# Mutations in a minibinder against UDP-N-acetylglucosamine kinase

The target was UDP-N-acetylglucosamine kinase from Lachnospiraceae.

Target sequence: MKKFVIFAGVNGAGKTTLFQVGGSYADIPRVNIDEMVREEGSWKDKNLVTVIGKRAVKTVDMFLSQGVSFNQETTLCGRSIMNNIHKAKESGYEIEMFYVGLESPELAIQRVEKRVRDGGHGIPETDVRRRYDESINNLKEVIPVCNRIWIYDNSDQFRMIATFIDGKCVDKAENIPDWCAFLADYSV

Starting binder: MSEEALNLMEELKEFLDSVENGSSGLSEEEQFDELVSFLEKLMEAVQDDDEEFDKVFDEVISQ

In silico complex, binder last:
């Protein structure tokens, strides 16, 4: 059974922890744009970046045409990931998402700032805020499309908040964080 | 080449020009996501024909 597995979360949310929770789903082929850029050298070379974009598109197209199960790490922002989800669904894939969120964009900004102090790459605060909102909105939109979604919060300790199967909420924590207020629309 | 693919090629050229001259207003990550989105549409427009996709891509880049 072919699967498209998505490890998603806002900037600073701790998507690495999702890979641990994902178990064997983290061990299948991965579309990893950051790794492709790292292998080819530099974001400064516009022609090289364009070639990397071509390789990414052709890699996903190849996986879909061959029925290869694969995963992708994403903020769940932008058009490309939403396009891939729909294209995989149309190709008969099971779509499974592990999503981790944070209680506020301010916490996301703080987590990104800490990563910069620890030697990571920075992201402008305004971008973190925009992506925070966009990511959650896109999560809501993919609920009816995904076969399974596991939603986690990592504001304090990493914990499961809700599980969806085929658009229906089948499990929900007693304490729902405010960023998940939309879960009030779903009965278990 | 279909009319849809020709339109996408022109849009992609305009996008790449806006990135090169700095008028896009997008971060590097956003520019890459938009680029990939254009290329995904192009692949659909050429009905997943790898050779036609490569031909259109090469024409855009050579400009």
């Amino acid at each position: 059974m072919k699967k498209f597995v998505i490890f998603a979360g806002v900037n600073g949310a701790g998507k690495t922890t999702l890979f641990q929770v994902g178990g064997s789903y983290a061990d299948i082929p991965r579309v990893n744009i950051d790794e492709m850029v790292r292998e080819e050298g530099s974001w400064k070379d516009k022609n090289l970046v364009t070639v990397i974009g071509k390789r990414a598109v052709k890699t996903v197209d190849m996986f879909l045409s061959q029925g290869v199960s694969f995963n992708q790490e994403t903020t769940l922002c932008g058009r490309s990931i939403m396009n891939n989800i729909h294209k995989a669904k149309e190709s008969g894939y099971e779509i499974e998402m592990f999503y981790v969120g944070l209680e506020s964009p301010e916490l996301a900004i703080q987590r990104v700032e800490k990563r910069v102090r620890d030697g990571g790459h920075g992201i402008p605060e305004t971008d973190v805020r925009r992506r925070y909102d966009e990511s959650i909105n896109n999560l809501k939109e993919v609920i009816p499309v995904c076969n399974r979604i596991w939603i986690y919060d990592n504001s304090d300790q990493f914990r499961m908040i809700a599980t969806f199967i085929d658009g229906k909420c089948v499990d929900k924590a007693e304490n729902i964080p405010d960023w998940c207020a939309f879960l009030a629309d779903y009965s278990v | 080449m279909s009319e849809e693919a020709l339109n996408l090629m022109e849009e992609l050229k305009e996008f790449l020009d806006s990135v090169e001259n700095g008028s896009s207003g997008l971060s590097e990550e956003e520019q890459f996501d938009e680029l990939v989105s254009f290329l995904e549409k192009l692949m659909e427009a050429v009905q997943d024909d790898d050779e036609e996709f490569d031909k259109v891509f090469d024409e855009v880049i050579s400009q």

All structures and binding effects here were model predictions, and experiments might show otherwise.

Round 1. Against the target, the L16I form was predicted to perform on a par with its parent, the starting binder. In helix 1, leucine had only grazed target T50, and isoleucine brushed target W43, K46 and T50. Such light contact probably left little to choose between the isomers, and L16 was kept.

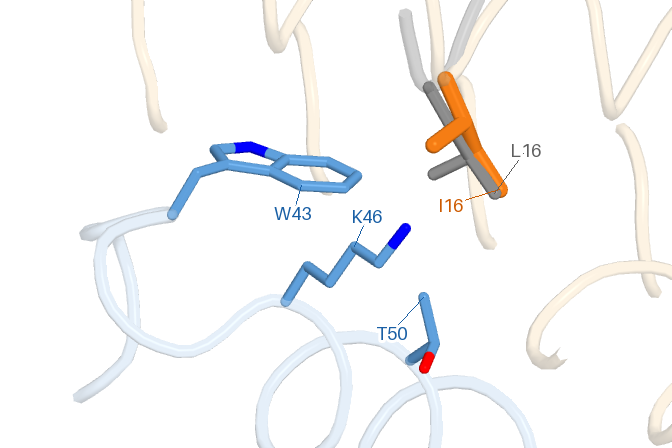
L16I beside target W43, K46 and T50, with the old side chain gray, the new one orange and target residues blue. In every panel, a dashed line is a polar contact in that particular model; the description keeps to bonds found in a majority of the models.

Round 2. For D33Q/E34Y/I61V, the predicted outcome was a loss of affinity. In helix 2, D33 had lain against target G78 and hydrogen-bonded to the R79 backbone, while E34 and helix 3's I61 had scarcely reached the target. A longer glutamine may have fitted that backbone poorly, but the variant could not be placed reliably, and no single mutation could be blamed. The parent stayed.

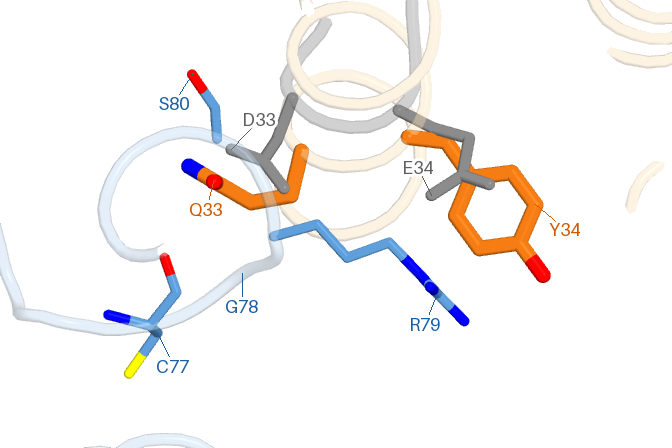
D33Q/E34Y laid onto the parent's pose, with target C77, G78, R79 and S80.

Round 3. Modeling suggested that E30D left binding about unchanged. In helix 2, E30 had formed a salt bridge with target R130 while sitting near the like-charged D127. Aspartate kept the charge on a shorter side chain, but an uncertain pose left its contacts unknown. It was not adopted.

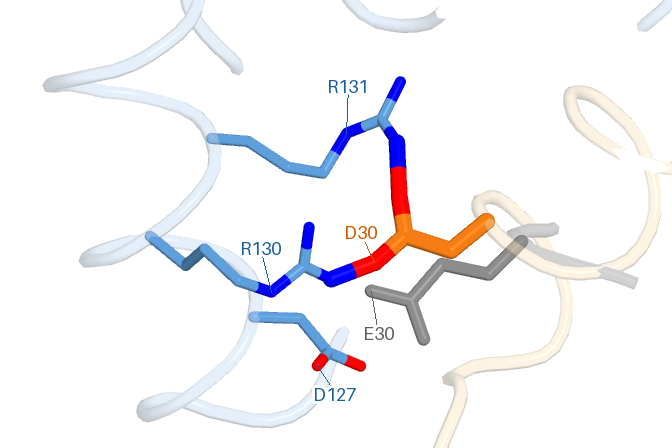
E30D laid onto the parent's pose, with target D127, R130 and R131.

Round 4. The E40Q variant came next, and its predicted binding was far stronger than the parent's. In helix 2, glutamate had packed against target V57 and S80 and hydrogen-bonded to S80 and N83. Glutamine packed against S80 and N83 and bonded to the S80 backbone, N83 and N84. An amide can donate as well as accept hydrogen bonds and costs less to bury than a charge, which probably suited this neutral, polar patch. Binder D33 also gained a bond to target S80, and E40Q was carried forward.

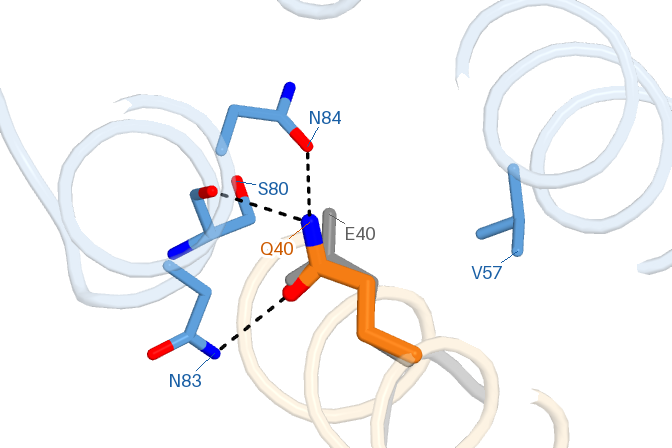
E40Q with target V57, S80, N83 and N84.

Round 5. Versus the parent, E30Q was predicted to bind better. Glutamine gave up the salt bridge to target R130 but still rested against it. Elsewhere, binder E20 paired with target K46, the binder's E28 backbone bonded to target W43, and binder V19 moved from K46 to W43. The local contacts did not explain the gain, though they suggested that the charge was dispensable. E30Q joined the parent.

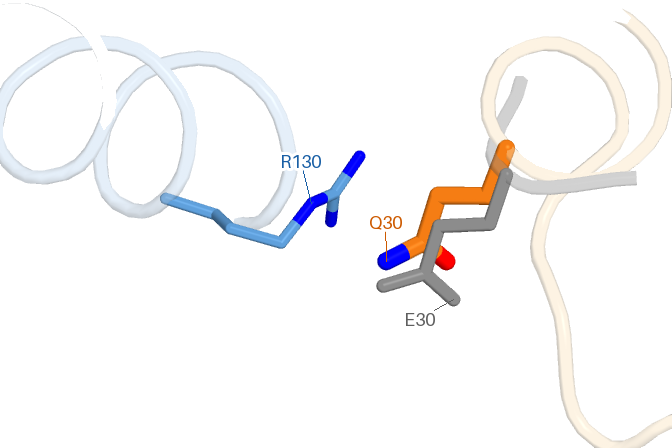
E30Q with target R130.

Round 6. Against the target, L39F/M43L/F57Y was predicted to perform worse than the parent. In helix 2, F39 added target T50 and K54 to leucine's contacts with G53 and V57, while L43 retained methionine's contacts with target V57 and D61. In helix 3, Y57 held target K54 but lost T50, and several binder contacts with target W43 also vanished. The larger side chains may have shifted the fit, although their effects were not separated. The set was dropped.

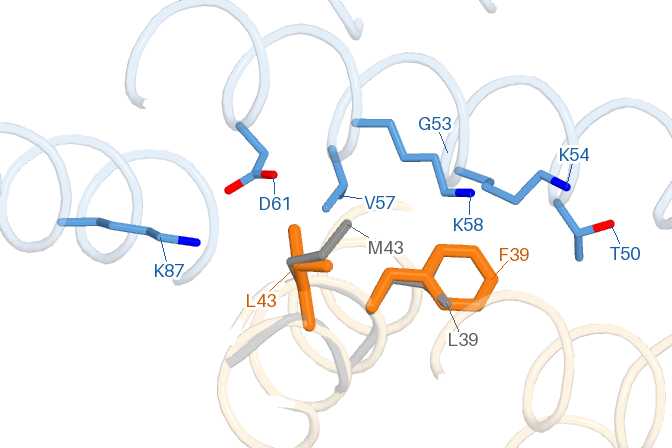
L39F/M43L with target T50, G53, K54, V57, K58, D61 and K87.

Round 7. For Q40F, the prediction was a large loss of affinity. The ring packed against target V57, V60 and N84 but could make none of glutamine's hydrogen bonds, and binder M43 lost touch with V57. Together with round 4, this suggested that the site needed a neutral hydrogen-bonding group more than hydrophobic bulk. Q40 remained.

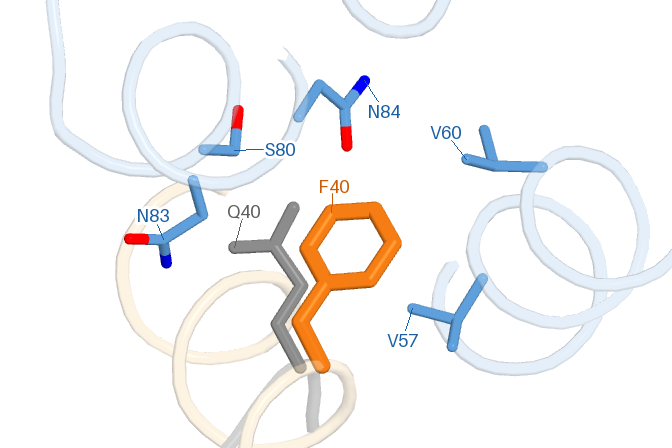
Q40F with target V57, V60, S80, N83 and N84.

Round 8. The modeled complex suggested that F53L loosened binding greatly. In helix 3, phenylalanine had lain against target K54 and K58, whereas leucine reached only K58. A broad ring probably covered the lysines' hydrocarbon stems better, though this contact change alone hardly explained so large an effect. F53 was retained.

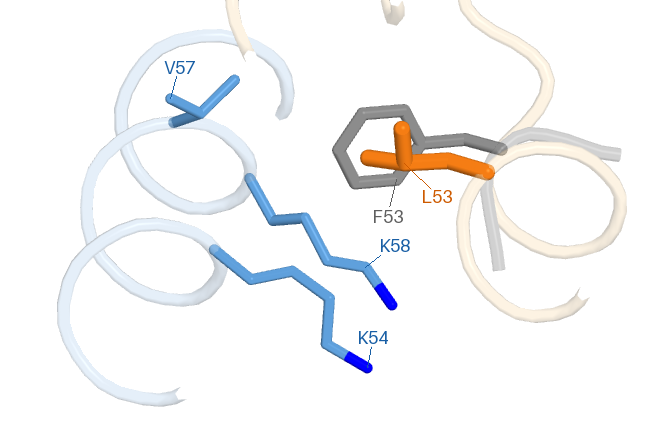
F53L with target K54, V57 and K58.

Round 9. Next came L39A/F53E/F57Y, whose predicted binding was far weaker than the parent's. No dependable pose emerged. Binder L39 had covered target G53 and V57, while the binder's two phenylalanines had covered target T50, K54 and K58. Shrinking one side chain and making two more polar plausibly eroded this hydrophobic face. None was kept.

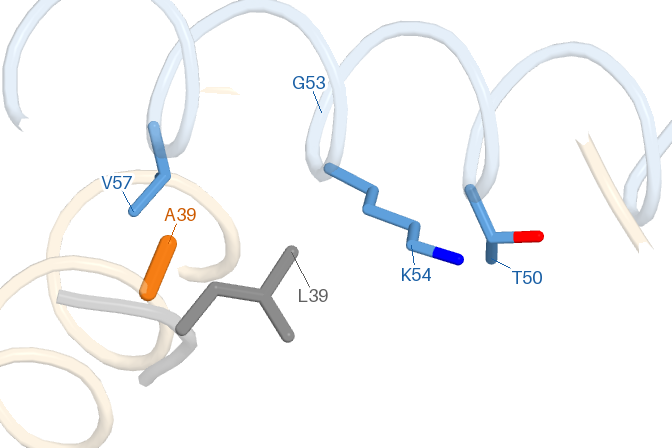
L39A laid onto the parent's pose, with target T50, G53, K54 and V57.

Round 10. Versus the parent, F32M/V36I/D48H was expected to bind better. In helix 2, M32 kept phenylalanine's contacts with target I33, V49 and I52, trading V37 and G53 for W43. Valine at binder position 36 had touched only target S80, whereas isoleucine also reached I33, G53 and V57. In the loop after helix 2, H48 replaced a repulsion from target D61 with a hydrogen bond, giving up a salt bridge to K87. Fuller packing and charge relief could both have helped, despite other binder residues losing target W43, but no mutation was isolated. All three were carried forward.

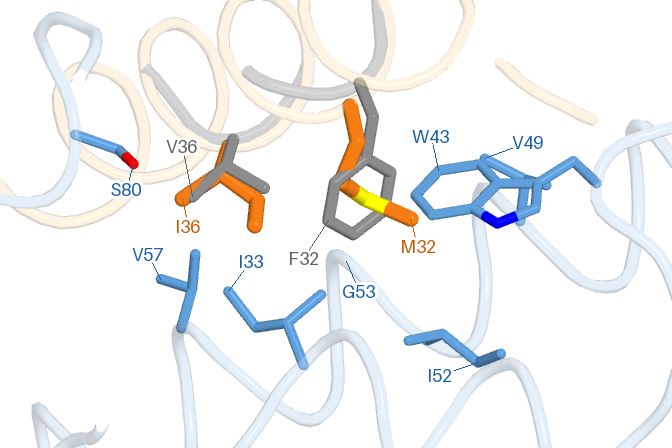
F32M/V36I with target I33, W43, V49, I52, G53, V57 and S80.

Round 11. Against the target, M32H/Q40E/E44L performed far worse than the parent in the prediction, and its placement was uncertain. It put a polar ring at M32's hydrophobic site, reversed round 4, and removed the salt bridge from helix 2's E44 to target K87. Any of these could have contributed, and the set was discarded.

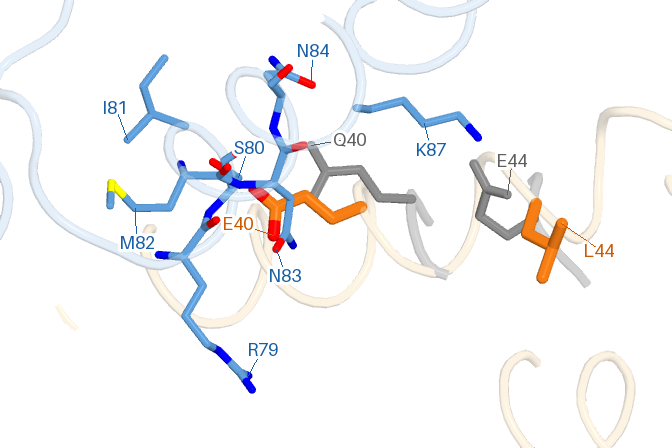
Q40E/E44L laid onto the parent's pose, with target R79, S80, I81, M82, N83, N84 and K87.

Round 12. For Q30L/M43L/D54N, the computed outcome was a large loss of affinity, with no trustworthy pose. Binder Q30 had rested on target R130, and M43 on target V57, K58 and D61. In helix 3, D54 had formed salt bridges with target K54 and K58, which neutral asparagine could not replace. That offered one possible cause among the three mutations. The parent stayed.

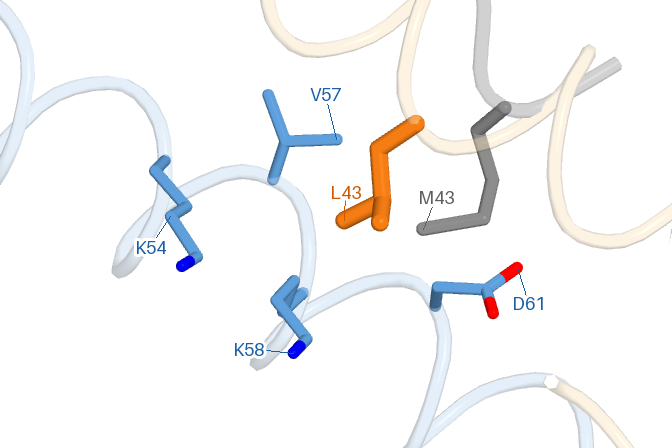
M43L laid onto the parent's pose, with target K54, V57, K58 and D61.

Round 13. Modeling suggested that L16F/M32E/D33T loosened binding greatly, leaving the variant's position unresolved. Binder L16 had by then packed against target T50, and D33 had bonded to target R79 and S80. Introducing a charge at M32's hydrophobic site or disturbing those bonds could have been costly, as could the added bulk at position 16. None was adopted.

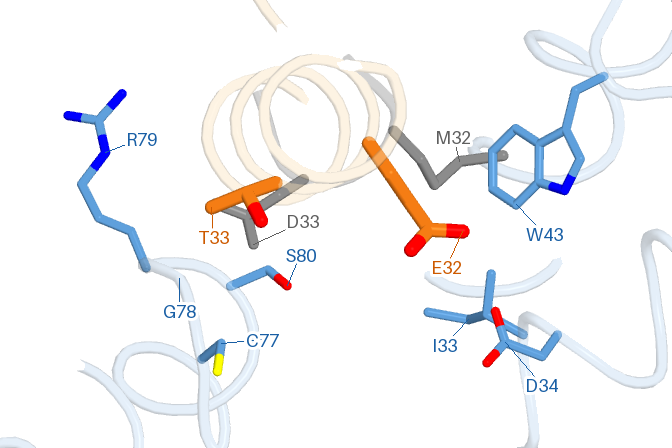
M32E/D33T laid onto the parent's pose, with target I33, D34, W43, C77, G78, R79 and S80.

Round 14. The variant assessed was D50Y, and its predicted binding was far weaker than the parent's. At the start of helix 3, D50 had formed a salt bridge with target K58. Tyrosine removed the charge and added bulk, but without a reliable pose either explanation remained tentative. D50 stayed.

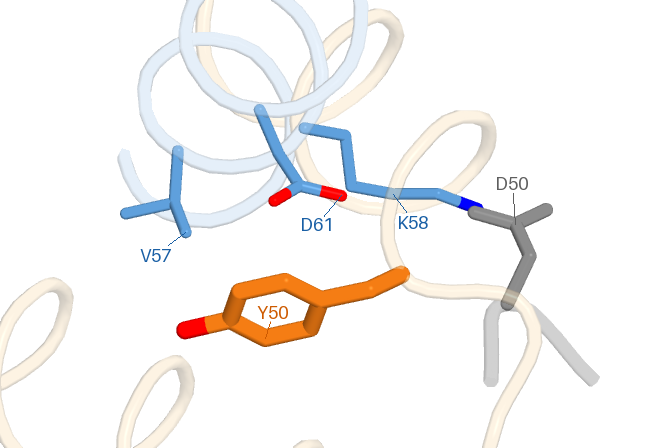
D50Y laid onto the parent's pose, with target V57, K58 and D61.

Round 15. Versus the parent, S37V was predicted to bind about equally well. In helix 2, serine had skimmed target R79, S80 and N83, whereas valine packed against R79 and S80. The added nonpolar contact apparently offered little on this polar surface, and S37 was kept.

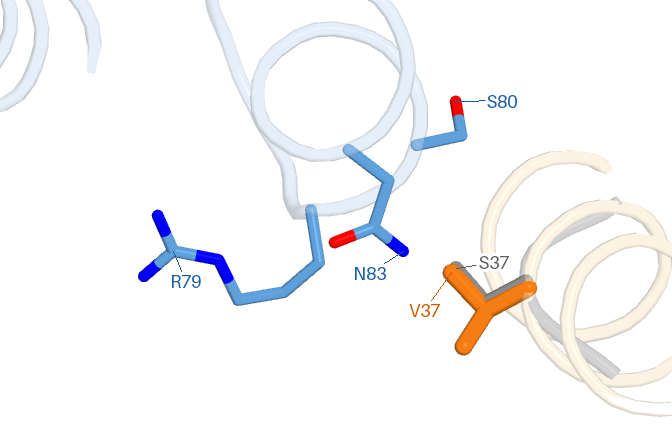
S37V with target R79, S80 and N83.

The best design was the round 10 variant, carrying E30Q/F32M/V36I/E40Q/D48H. It had a confidently modeled interface and was predicted to bind far better than the starting binder.

Final binder: MSEEALNLMEELKEFLDSVENGSSGLSEEQQMDELISFLQKLMEAVQHDDEEFDKVFDEVISQ

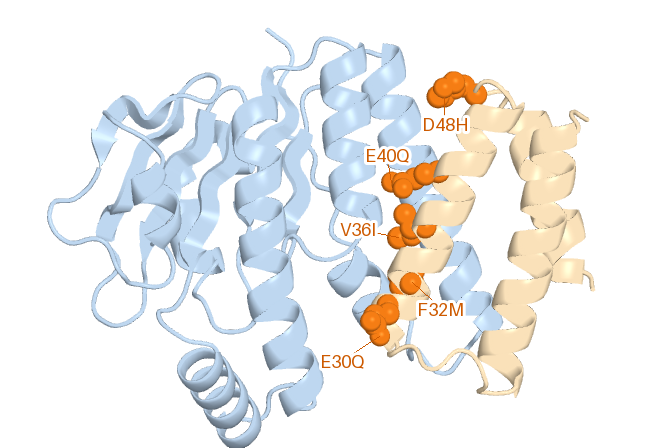
The whole final complex, with the target pale blue, the binder pale orange and side chains that differ from the start as orange spheres.

The predictions favored a hydrophobic center bordered by well-matched polar groups. The clearest single-mutation evidence supported a neutral amide at binder position 40 facing target S80, N83 and N84, phenylalanine at 53 beside target K58, and aspartate at 50 pairing with that lysine. Glutamine was also preferred at 30, against target R130.

Combined mutations gave less direct support for nonpolar M32, I36, L39, M43 and F57 over the target surface from I33 and W43 to V57. The same held for binder D33 against the target's R79–S80 backbone, H48 beside target D61, and acidic E44 and D54 facing target lysines. The predictions argued against a charge or aromatic ring at binder position 40, leucine at 53, tyrosine at 50, and combinations that made the hydrophobic face more polar.